# Nanobody substitutions against YtxJ

The target is the bacillithiol system protein YtxJ from Bacillaceae.

Target sequence: MDAVVIQTREEFEQLSNQYQNFILFKHSLTCPISAEAKREFDLFCKETDTPVFILYVQKARDLSNEIAFLYSVKHESPQILIFKNNQVIWSDSHSNIKHDLITRQVEQTLK

Starting nanobody, numbered sequentially along the chain: QVQLQESGGGLVQAGGSLRLSCAASGNTSSIKDMGWYRQAPGKEREFVAAILGGGSTLYADSVKGRFTISRDNAKNTVYLQMNSLKPEDTAVYYCASGRGKYWGQGTQVTVSS

This is the structural model for those sequences.
């Protein structure tokens, strides 16, 4: 499944109203660690049926910060978040973002 | 069970400063994060600033460097120091907590040119 890019609060509100379960990846375009994490996220996206979304921190900074406030999750980039029923139930960041770990967490929390 | 009360709004000339306060009362032990939103006439509400339970602060790009959020934990009060105010900052400012569950009634800030 290809990740859908979001940038605005309106876009995030639409997806959060439409999907009870989804995954958001916060990507930093200028960070090598984020480039590695993006590759792992893309591998995961190829094999999932869970809705997947991405924001680019440089282009969506206000949205990224607002999500951190609304869901009480410290902002990181790169960062991956699993949403279930309007809550972040799991997150990880930096070099910990691996496709096999994401797959296990989705199985444990969403399935 | 949480009440939020904003104060400190008013009329100020461009380039001036105001300090907003948000006092939380009731079952305040359940709230960790507090933040500010604003809504100008004819516009959607927008995020301004927040302070998280661990002390981290977040700012919208339009206010970064001009606004400072701080907290007095003993008083359960959050402050928004607004410096170098511009007419574009004119809005009703709302305090929020509880992941958007609790909102104040708002305080008007008007910046004249």
């Amino acid at each position: 499944m290809d990740a859908v890019v979001i940038q605005t609060r309106e876009e995030f509100e639409q997806l959060s109203n439409q999907y009870q379960n989804f995954i958001l990846f916060k990507h930093s375009l200028t960070c090598p660690i984020s480039a590695e994490a993006k590759r792992e996220f893309d591998l995961f996206c190829k094999e999932t049926d869970t809705p997947v979304f991405i924001l680019y921190v440089q282009k969506a900074r206000d949205l990224s910060n607002e999500i951190a406030f609304l869901y009480s999750v410290k902002h990181e980039s790169p960062q991956i978040l699993i949403f279930k029923n309007n809550q972040v139930i799991w997150s990880d960041s930096h070099s910990n973002i691996k496709h096999d770990l994401i797959t296990r967490q989705v199985e444990q929390t969403l399935k | 069970q949480v009440q939020l009360q904003e104060s400190g709004g008013g009329l100020v000339q461009a380039g001036g400063s105001l300090r907003l306060s948000c006092a939380a009362s009731g079952n305040t032990s359940s709230i960790k994060d507090m933040g500010w939103y604003r809504q100008a006439p004819g516009k959607e509400r927008e995020f301004v600033a927040a302070i998280l339970g661990g002390g981290s602060t977040l700012y919208a790009d339009s206010v970064k460097g001009r606004f400072t959020i701080s907290r007095d934990n003993a008083k359960n009060t959050v402050y928004l120091q607004m410096n170098s105010l511009k007419p574009e900052d004119t809005a009703v400012y709302y305090c929020a907590s509880g992941r958007g569950k609790y909102w104040g009634q708002g305080t008007q800030v008007t910046v004249s040119s």

All structures and binding outcomes here are computed predictions, with no experimental measurements behind them.

## Gly35Leu

The predicted effect of Gly35Leu on binding is strongly detrimental. Gly35, in CDR1, only grazes target Phe69, and the leucine candidate yields no reliable model of the complex. There may be too little room beside the phenyl ring for a branched side chain. The starting design remains the incumbent.

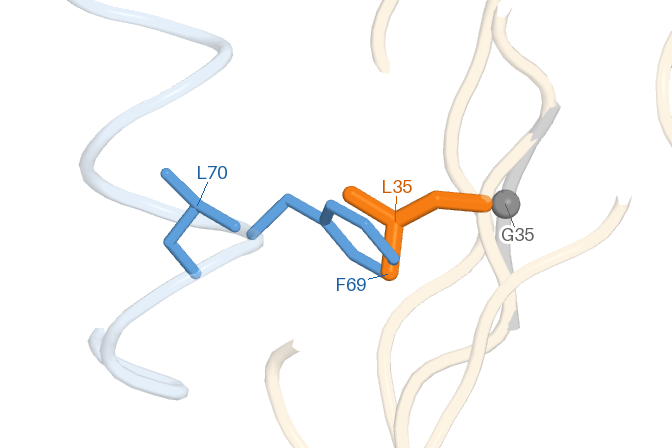
Gly35Leu overlaid on the earlier design's pose near Phe69 and Leu70, with the old side chain gray, the new one orange and target residues blue. The close-ups each come from a single predicted structure, whose polar contacts are dashed; some don't hold up in repeat predictions, and the text doesn't count them.

## Asp33Asn

The Asp33Asn variant is predicted to bind more tightly than the incumbent. Asp33, in CDR1, rests against target Phe69 and hydrogen-bonds to Ser72. Asparagine keeps both interactions, packs against Ser72 as well, and adds a hydrogen bond to the Phe69 backbone. Its amide can donate to a backbone carbonyl, which a charged carboxylate cannot, and this plausibly explains the gain. The candidate becomes the incumbent.

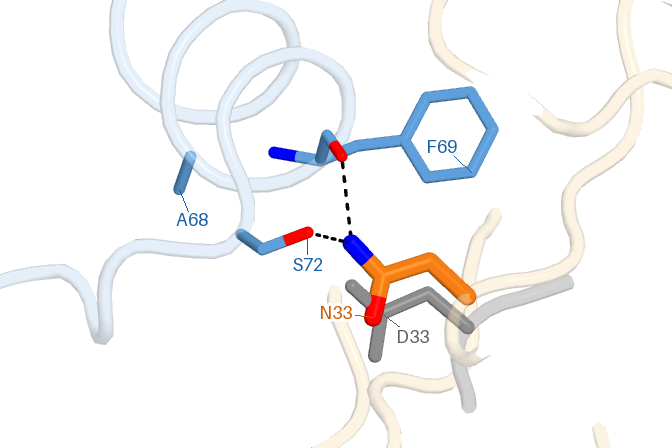
Asp33Asn with target Ala68, Phe69 and Ser72.

## Gly98Ala

After Gly98Ala, the binder is expected to bind more loosely. Neither residue at this CDR3 position makes lasting contact with the target, but binder Asn33 loses its packing against target Ser72. The cost may be indirect, since glycine allows loop conformations that alanine disfavors. Gly98 stays.

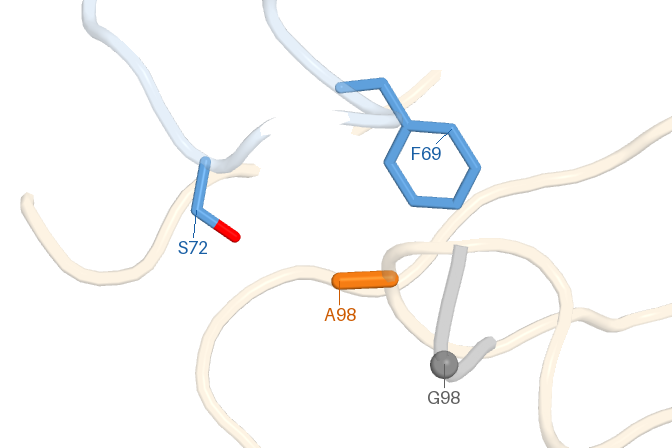
Gly98Ala with target Phe69 and Ser72.

## Arg99Gly

Arg99Gly has a detrimental effect on predicted binding. In the incumbent, this CDR3 arginine lies against target Leu70, Tyr71 and Gln87 and hydrogen-bonds to the Asn86 backbone. With glycine, the binder cannot be placed with confidence. Removing the long side chain probably takes away an anchor spanning that patch, and the substitution is dropped.

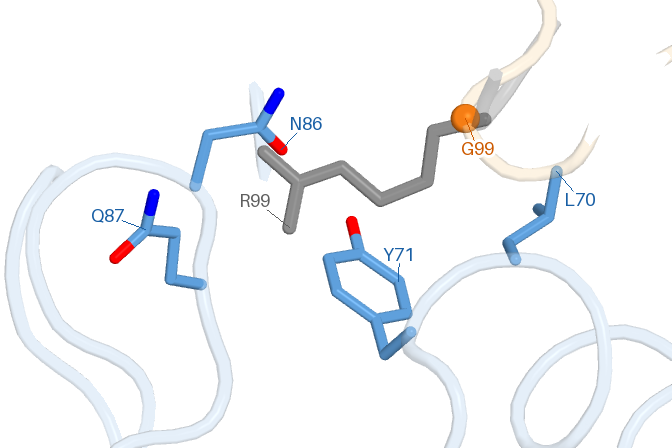
Arg99Gly with target Leu70, Tyr71, Asn86 and Gln87.

## Asn33Gly and Leu52Phe

With Asn33Gly and Leu52Phe together, the modelled complex is weaker than the incumbent's. Asn33 supplies hydrogen bonds to target Ser72 and the Phe69 backbone, while Leu52, in CDR2, leans on Phe69. The candidate has no dependable pose. Losing the amide is a plausible cause, but this pairing cannot separate the two substitutions. Neither is kept.

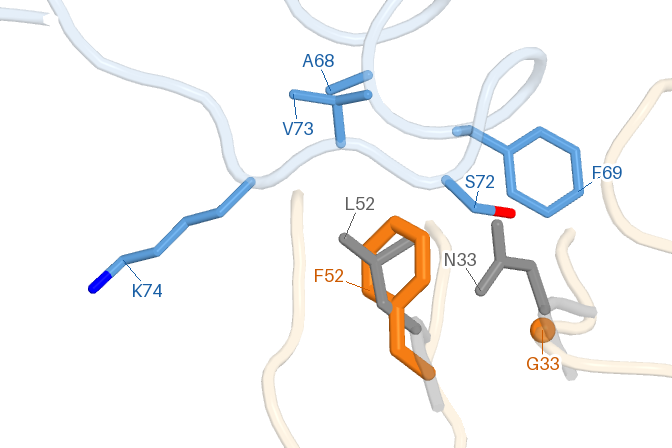
Leu52Phe and Asn33Gly with target Ala68, Phe69, Ser72, Val73 and Lys74.

## Gly35Leu with Asn33 in place

After Gly35Leu on the Asn33 incumbent, predicted binding is much looser. Glycine's slight contact with target Phe69 again gives way to an uncertain placement of the binder. The repeat supports the idea that bulk fits poorly here, and Gly35 stays.

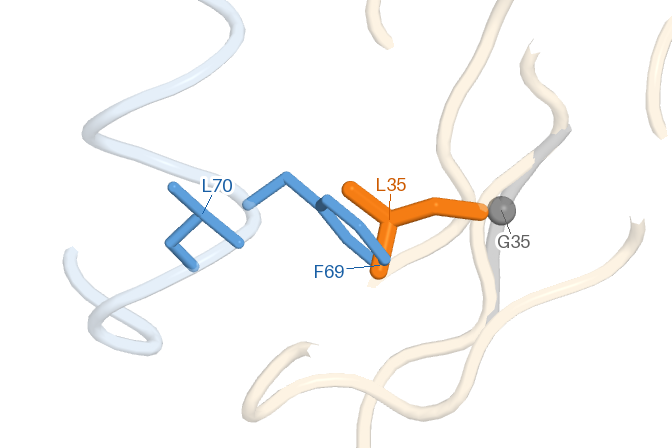
Gly35Leu overlaid on the earlier design's pose, with target Phe69 and Leu70.

## Arg99Phe

The computed effect of Arg99Phe on binding is detrimental. Arginine's contacts with target Leu70, Tyr71, Asn86 and Gln87 are exchanged for a complex with no settled geometry. Phenylalanine offers a broad nonpolar surface but no side-chain hydrogen bonds, so bulk alone seems insufficient. The incumbent is unchanged.

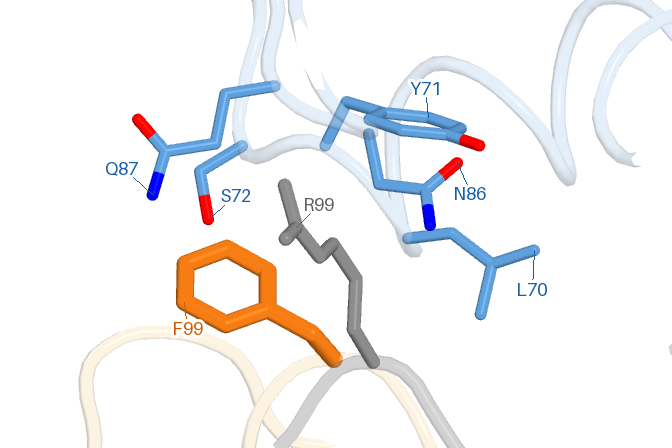
Arg99Phe with target Leu70, Tyr71, Ser72, Asn86 and Gln87.

## Ser56Tyr and Gly100Leu

The variant carrying Ser56Tyr and Gly100Leu is predicted to bind more tightly than the incumbent. Ser56, in CDR2, has no stable contact, whereas tyrosine reaches a target loop, lying against Lys74 and hydrogen-bonding to the His75 backbone. In CDR3, Gly100 only brushes target Leu70, and leucine makes a proper nonpolar contact with it.

Binder Arg99 also gains hydrogen bonds to Asn86 and the Leu70 backbone, while Asn33 stops packing against Ser72. Either substitution could contribute to the gain, and both enter the incumbent.

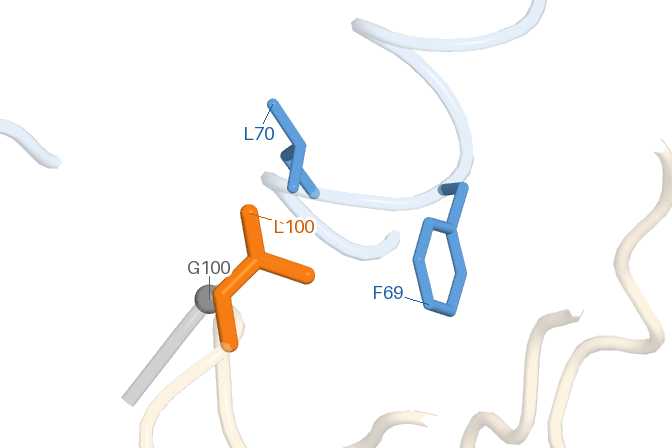
Gly100Leu with target Phe69 and Leu70.

## Tyr56Phe

After Tyr56Phe, the binder is expected to bind far more loosely. Tyrosine contacts target Lys74 and the His75 backbone, but the phenylalanine candidate gives no trustworthy pose. The two residues differ only by a hydroxyl, which points to the His75 hydrogen bond as important. Tyr56 stays.

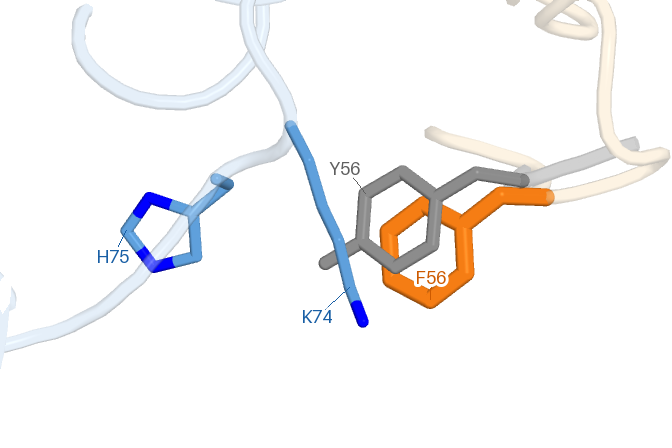
Tyr56Phe with target Lys74 and His75.

## Arg99Gly with Tyr56 and Leu100 in place

Arg99Gly is detrimental to predicted binding in this background too. Arginine now packs against target Leu70 and Tyr71 and hydrogen-bonds to Asn86 and to the Leu70 and Asn86 backbones. Glycine retains only a faint contact with Leu70. The additions at 56 and 100 apparently do not make arginine dispensable, and it is kept.

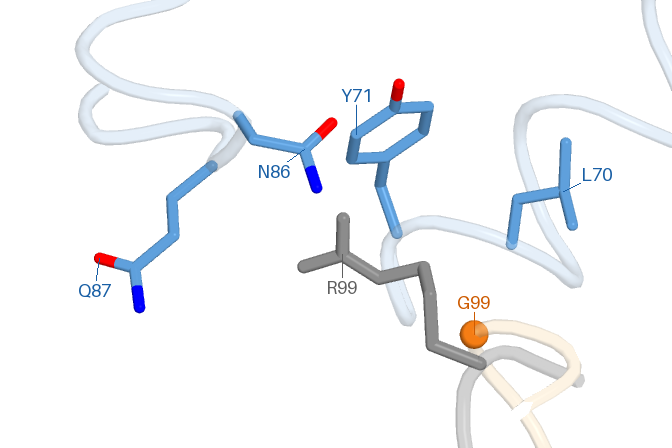
Arg99Gly with target Leu70, Tyr71, Asn86 and Gln87.

## Tyr56Arg

The Tyr56Arg variant is modelled as binding far less tightly than the incumbent. No reliable pose emerges to replace tyrosine's hold on target Lys74 and His75. Arginine can donate hydrogen bonds, but it is flexible and would bring positive charge close to the lysine, either of which could hurt. The substitution is dropped.

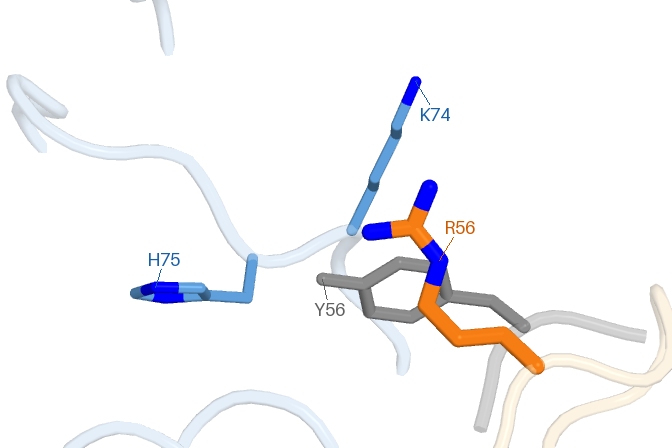
Tyr56Arg with target Lys74 and His75.

## Arg99Gln

After Arg99Gln, the binder is predicted to bind more loosely. Glutamine makes a main-chain hydrogen bond with the target Leu70 backbone but loses arginine's packing and its bonds to Asn86. Binder Asn33 regains its packing against target Ser72, yet this does not compensate. Along with glycine and phenylalanine, the result suggests that the site needs both length and a hydrogen-bonding tip. Arg99 stays.

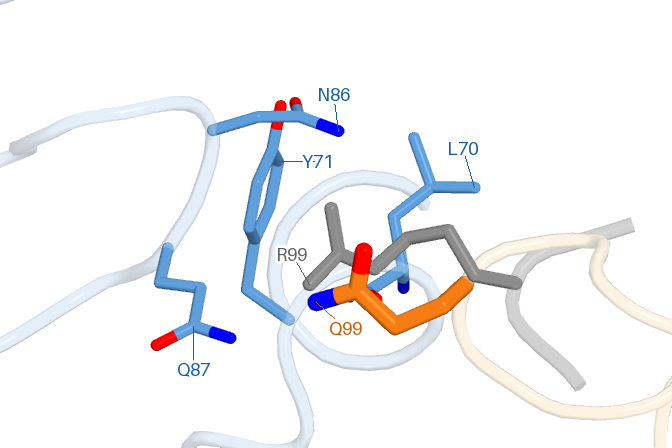
Arg99Gln with target Leu70, Tyr71, Asn86 and Gln87.

## Tyr59Lys and Ala96Pro

The combined effect of Tyr59Lys and Ala96Pro on predicted binding is detrimental. Tyr59, in CDR2, hydrogen-bonds through its backbone to target Asn65, which lysine only skims. Ala96, in CDR3, lightly touches target Phe69, and proline has no lasting contact.

Binder Asp61 also loses its packing and salt bridge with target Arg61, although Asn33 recovers its packing against target Ser72. The lost polar contacts may explain the decline, but neither substitution can be singled out. Both are dropped.

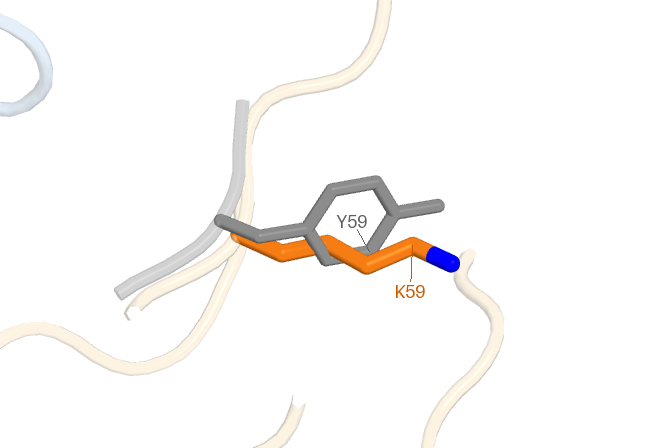
Tyr59Lys, with no target residue near enough to be drawn.

## Leu52Ala

The Leu52Ala variant is expected to bind less tightly than the incumbent. Leucine packs against target Phe69, and alanine no longer makes steady contact. Binder Phe47 gains packing on target Asn65, and Tyr56 gains a hydrogen bond to the Lys74 backbone. These apparently cannot make up for the lost nonpolar cover over Phe69, so Leu52 is retained.

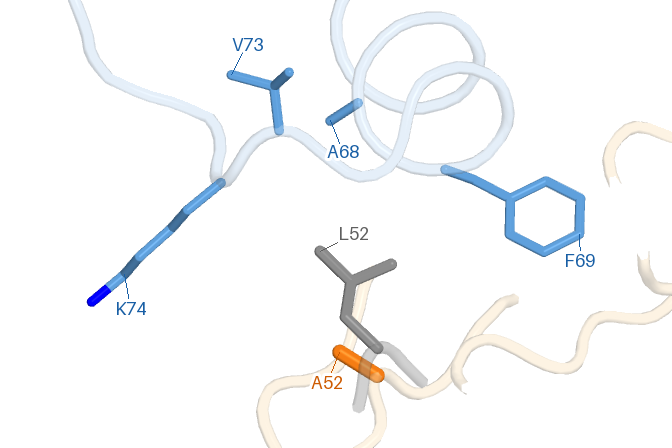
Leu52Ala with target Ala68, Phe69, Val73 and Lys74.

## Tyr56Leu

After Tyr56Leu, predicted binding is much looser. Leucine still rests against target Lys74 but cannot form the hydrogen bond to the His75 backbone, and binder Arg99 loses a bond to target Asn86. As with phenylalanine, a nonpolar side chain seems unable to do tyrosine's job. The incumbent stands.

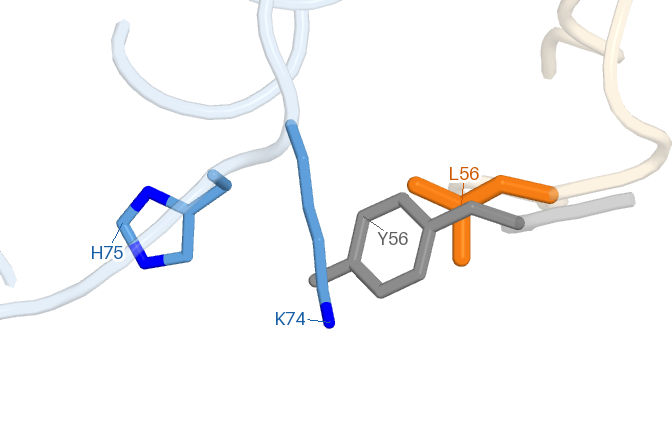
Tyr56Leu with target Lys74 and His75.

## Met34Ile

The predicted effect of Met34Ile on binding is favorable. Both residues at this CDR1 position make only marginal contact with target Phe69, so the contacts do not explain the gain. This position usually faces the nanobody core, where a β-branched residue might steady the strand beside Asn33. The candidate becomes the incumbent.

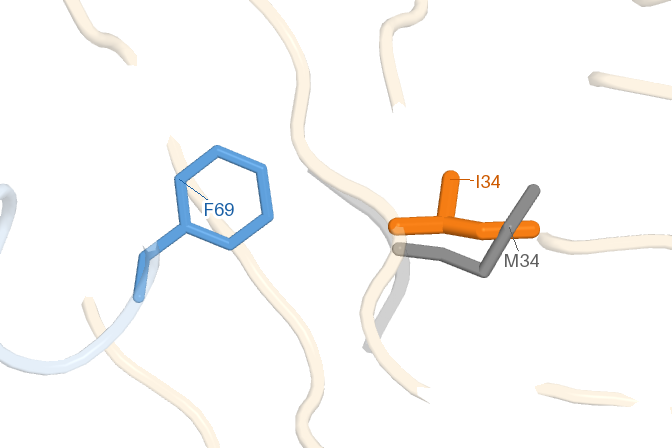
Met34Ile with target Phe69.

## Leu52Phe

The Leu52Phe variant is predicted to bind more tightly than the incumbent. Leucine packs only against target Phe69, while the larger ring also covers Ser72 and Val73, probably burying more surface. Binder Arg45 gains a salt bridge with target Glu13, and the Tyr56 bond to the His75 backbone is re-established.

The result suggests that Asn33Gly was the liability in the earlier pairing, though the background has since changed. Phe52 joins the incumbent.

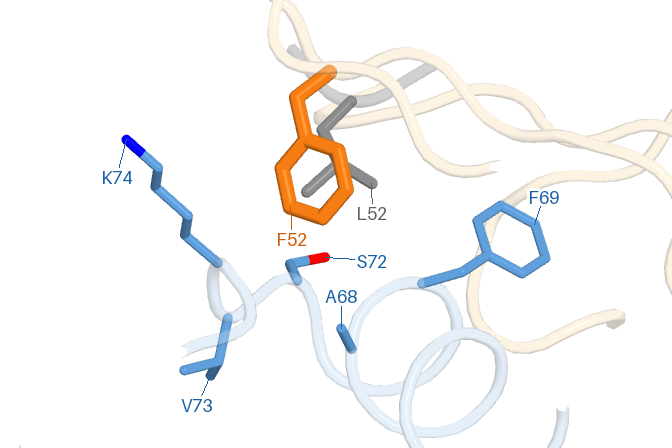
Leu52Phe with target Ala68, Phe69, Ser72, Val73 and Lys74.

## Ile34Val and Tyr56Trp

After Ile34Val and Tyr56Trp, the binder is expected to bind far more loosely. Valine, like isoleucine, only grazes target Phe69. Tryptophan keeps the packing against target Lys74 but loses the His75 backbone bond.

Binder Phe52 gains contact with target Ala68, but Asn33 loses its bond to the Phe69 backbone, Leu58 its packing on Phe69, and Arg45 its salt bridge with Glu13. Tryptophan is the likelier cause given the other results at 56, although valine may contribute. Neither is kept.

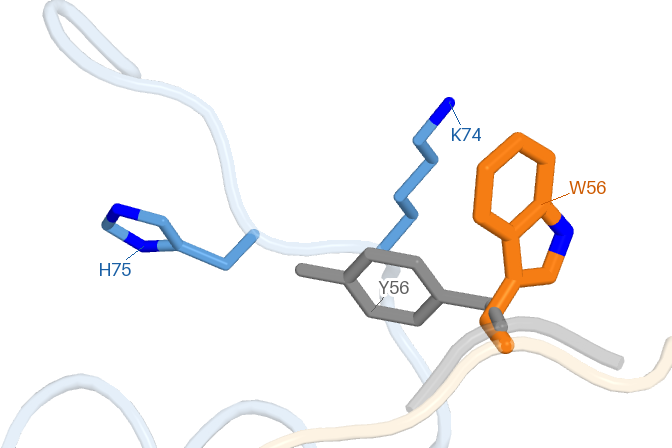
Tyr56Trp with target Lys74 and His75.

## The resulting design

The best design carries Asp33Asn, Met34Ile, Leu52Phe, Ser56Tyr and Gly100Leu. It is predicted to bind far better than the starting nanobody, and its interface is modelled with confidence.

Final sequence: QVQLQESGGGLVQAGGSLRLSCAASGNTSSIKNIGWYRQAPGKEREFVAAIFGGGYTLYADSVKGRFTISRDNAKNTVYLQMNSLKPEDTAVYYCASGRLKYWGQGTQVTVSS

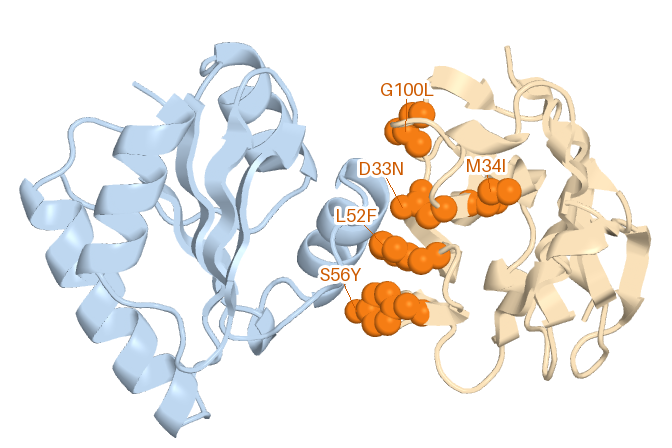
The whole final complex, with the target pale blue, the binder pale orange and side chains that differ from the start as orange spheres.

## What YtxJ wants from a binder

The predictions favor an interface built around Phe69, on a target helix, enclosed by binder Asn33, Tyr37, Phe47, Ala50, Phe52 and Leu58. Position 52 does best with a large aromatic side chain that extends to target Ser72 and Val73. At 33, the preference is for a neutral amide that bonds to Ser72 and the Phe69 backbone.

On either side, the models favor long side chains that combine packing with hydrogen bonding. Binder Tyr56 reaches target Lys74 and the His75 backbone, and binder Arg99 spans target Leu70, Tyr71 and Asn86. Leucine at 100 adds contact with Leu70, though it is never tested alone, and isoleucine at 34 helps for reasons that remain unclear.

Polar contacts complete the modelled interface: binder Tyr37 with target Glu66, the binder Tyr59 backbone with target Asn65, and salt bridges from binder Arg45 to target Glu13 and from binder Asp61 to target Arg61.

The predictions argue most strongly against bulk at Gly35 and against replacing Tyr56, even with another aromatic residue. They also disfavor replacing Arg99, shrinking position 52, putting alanine at Gly98, and pairing Lys59 with Pro96.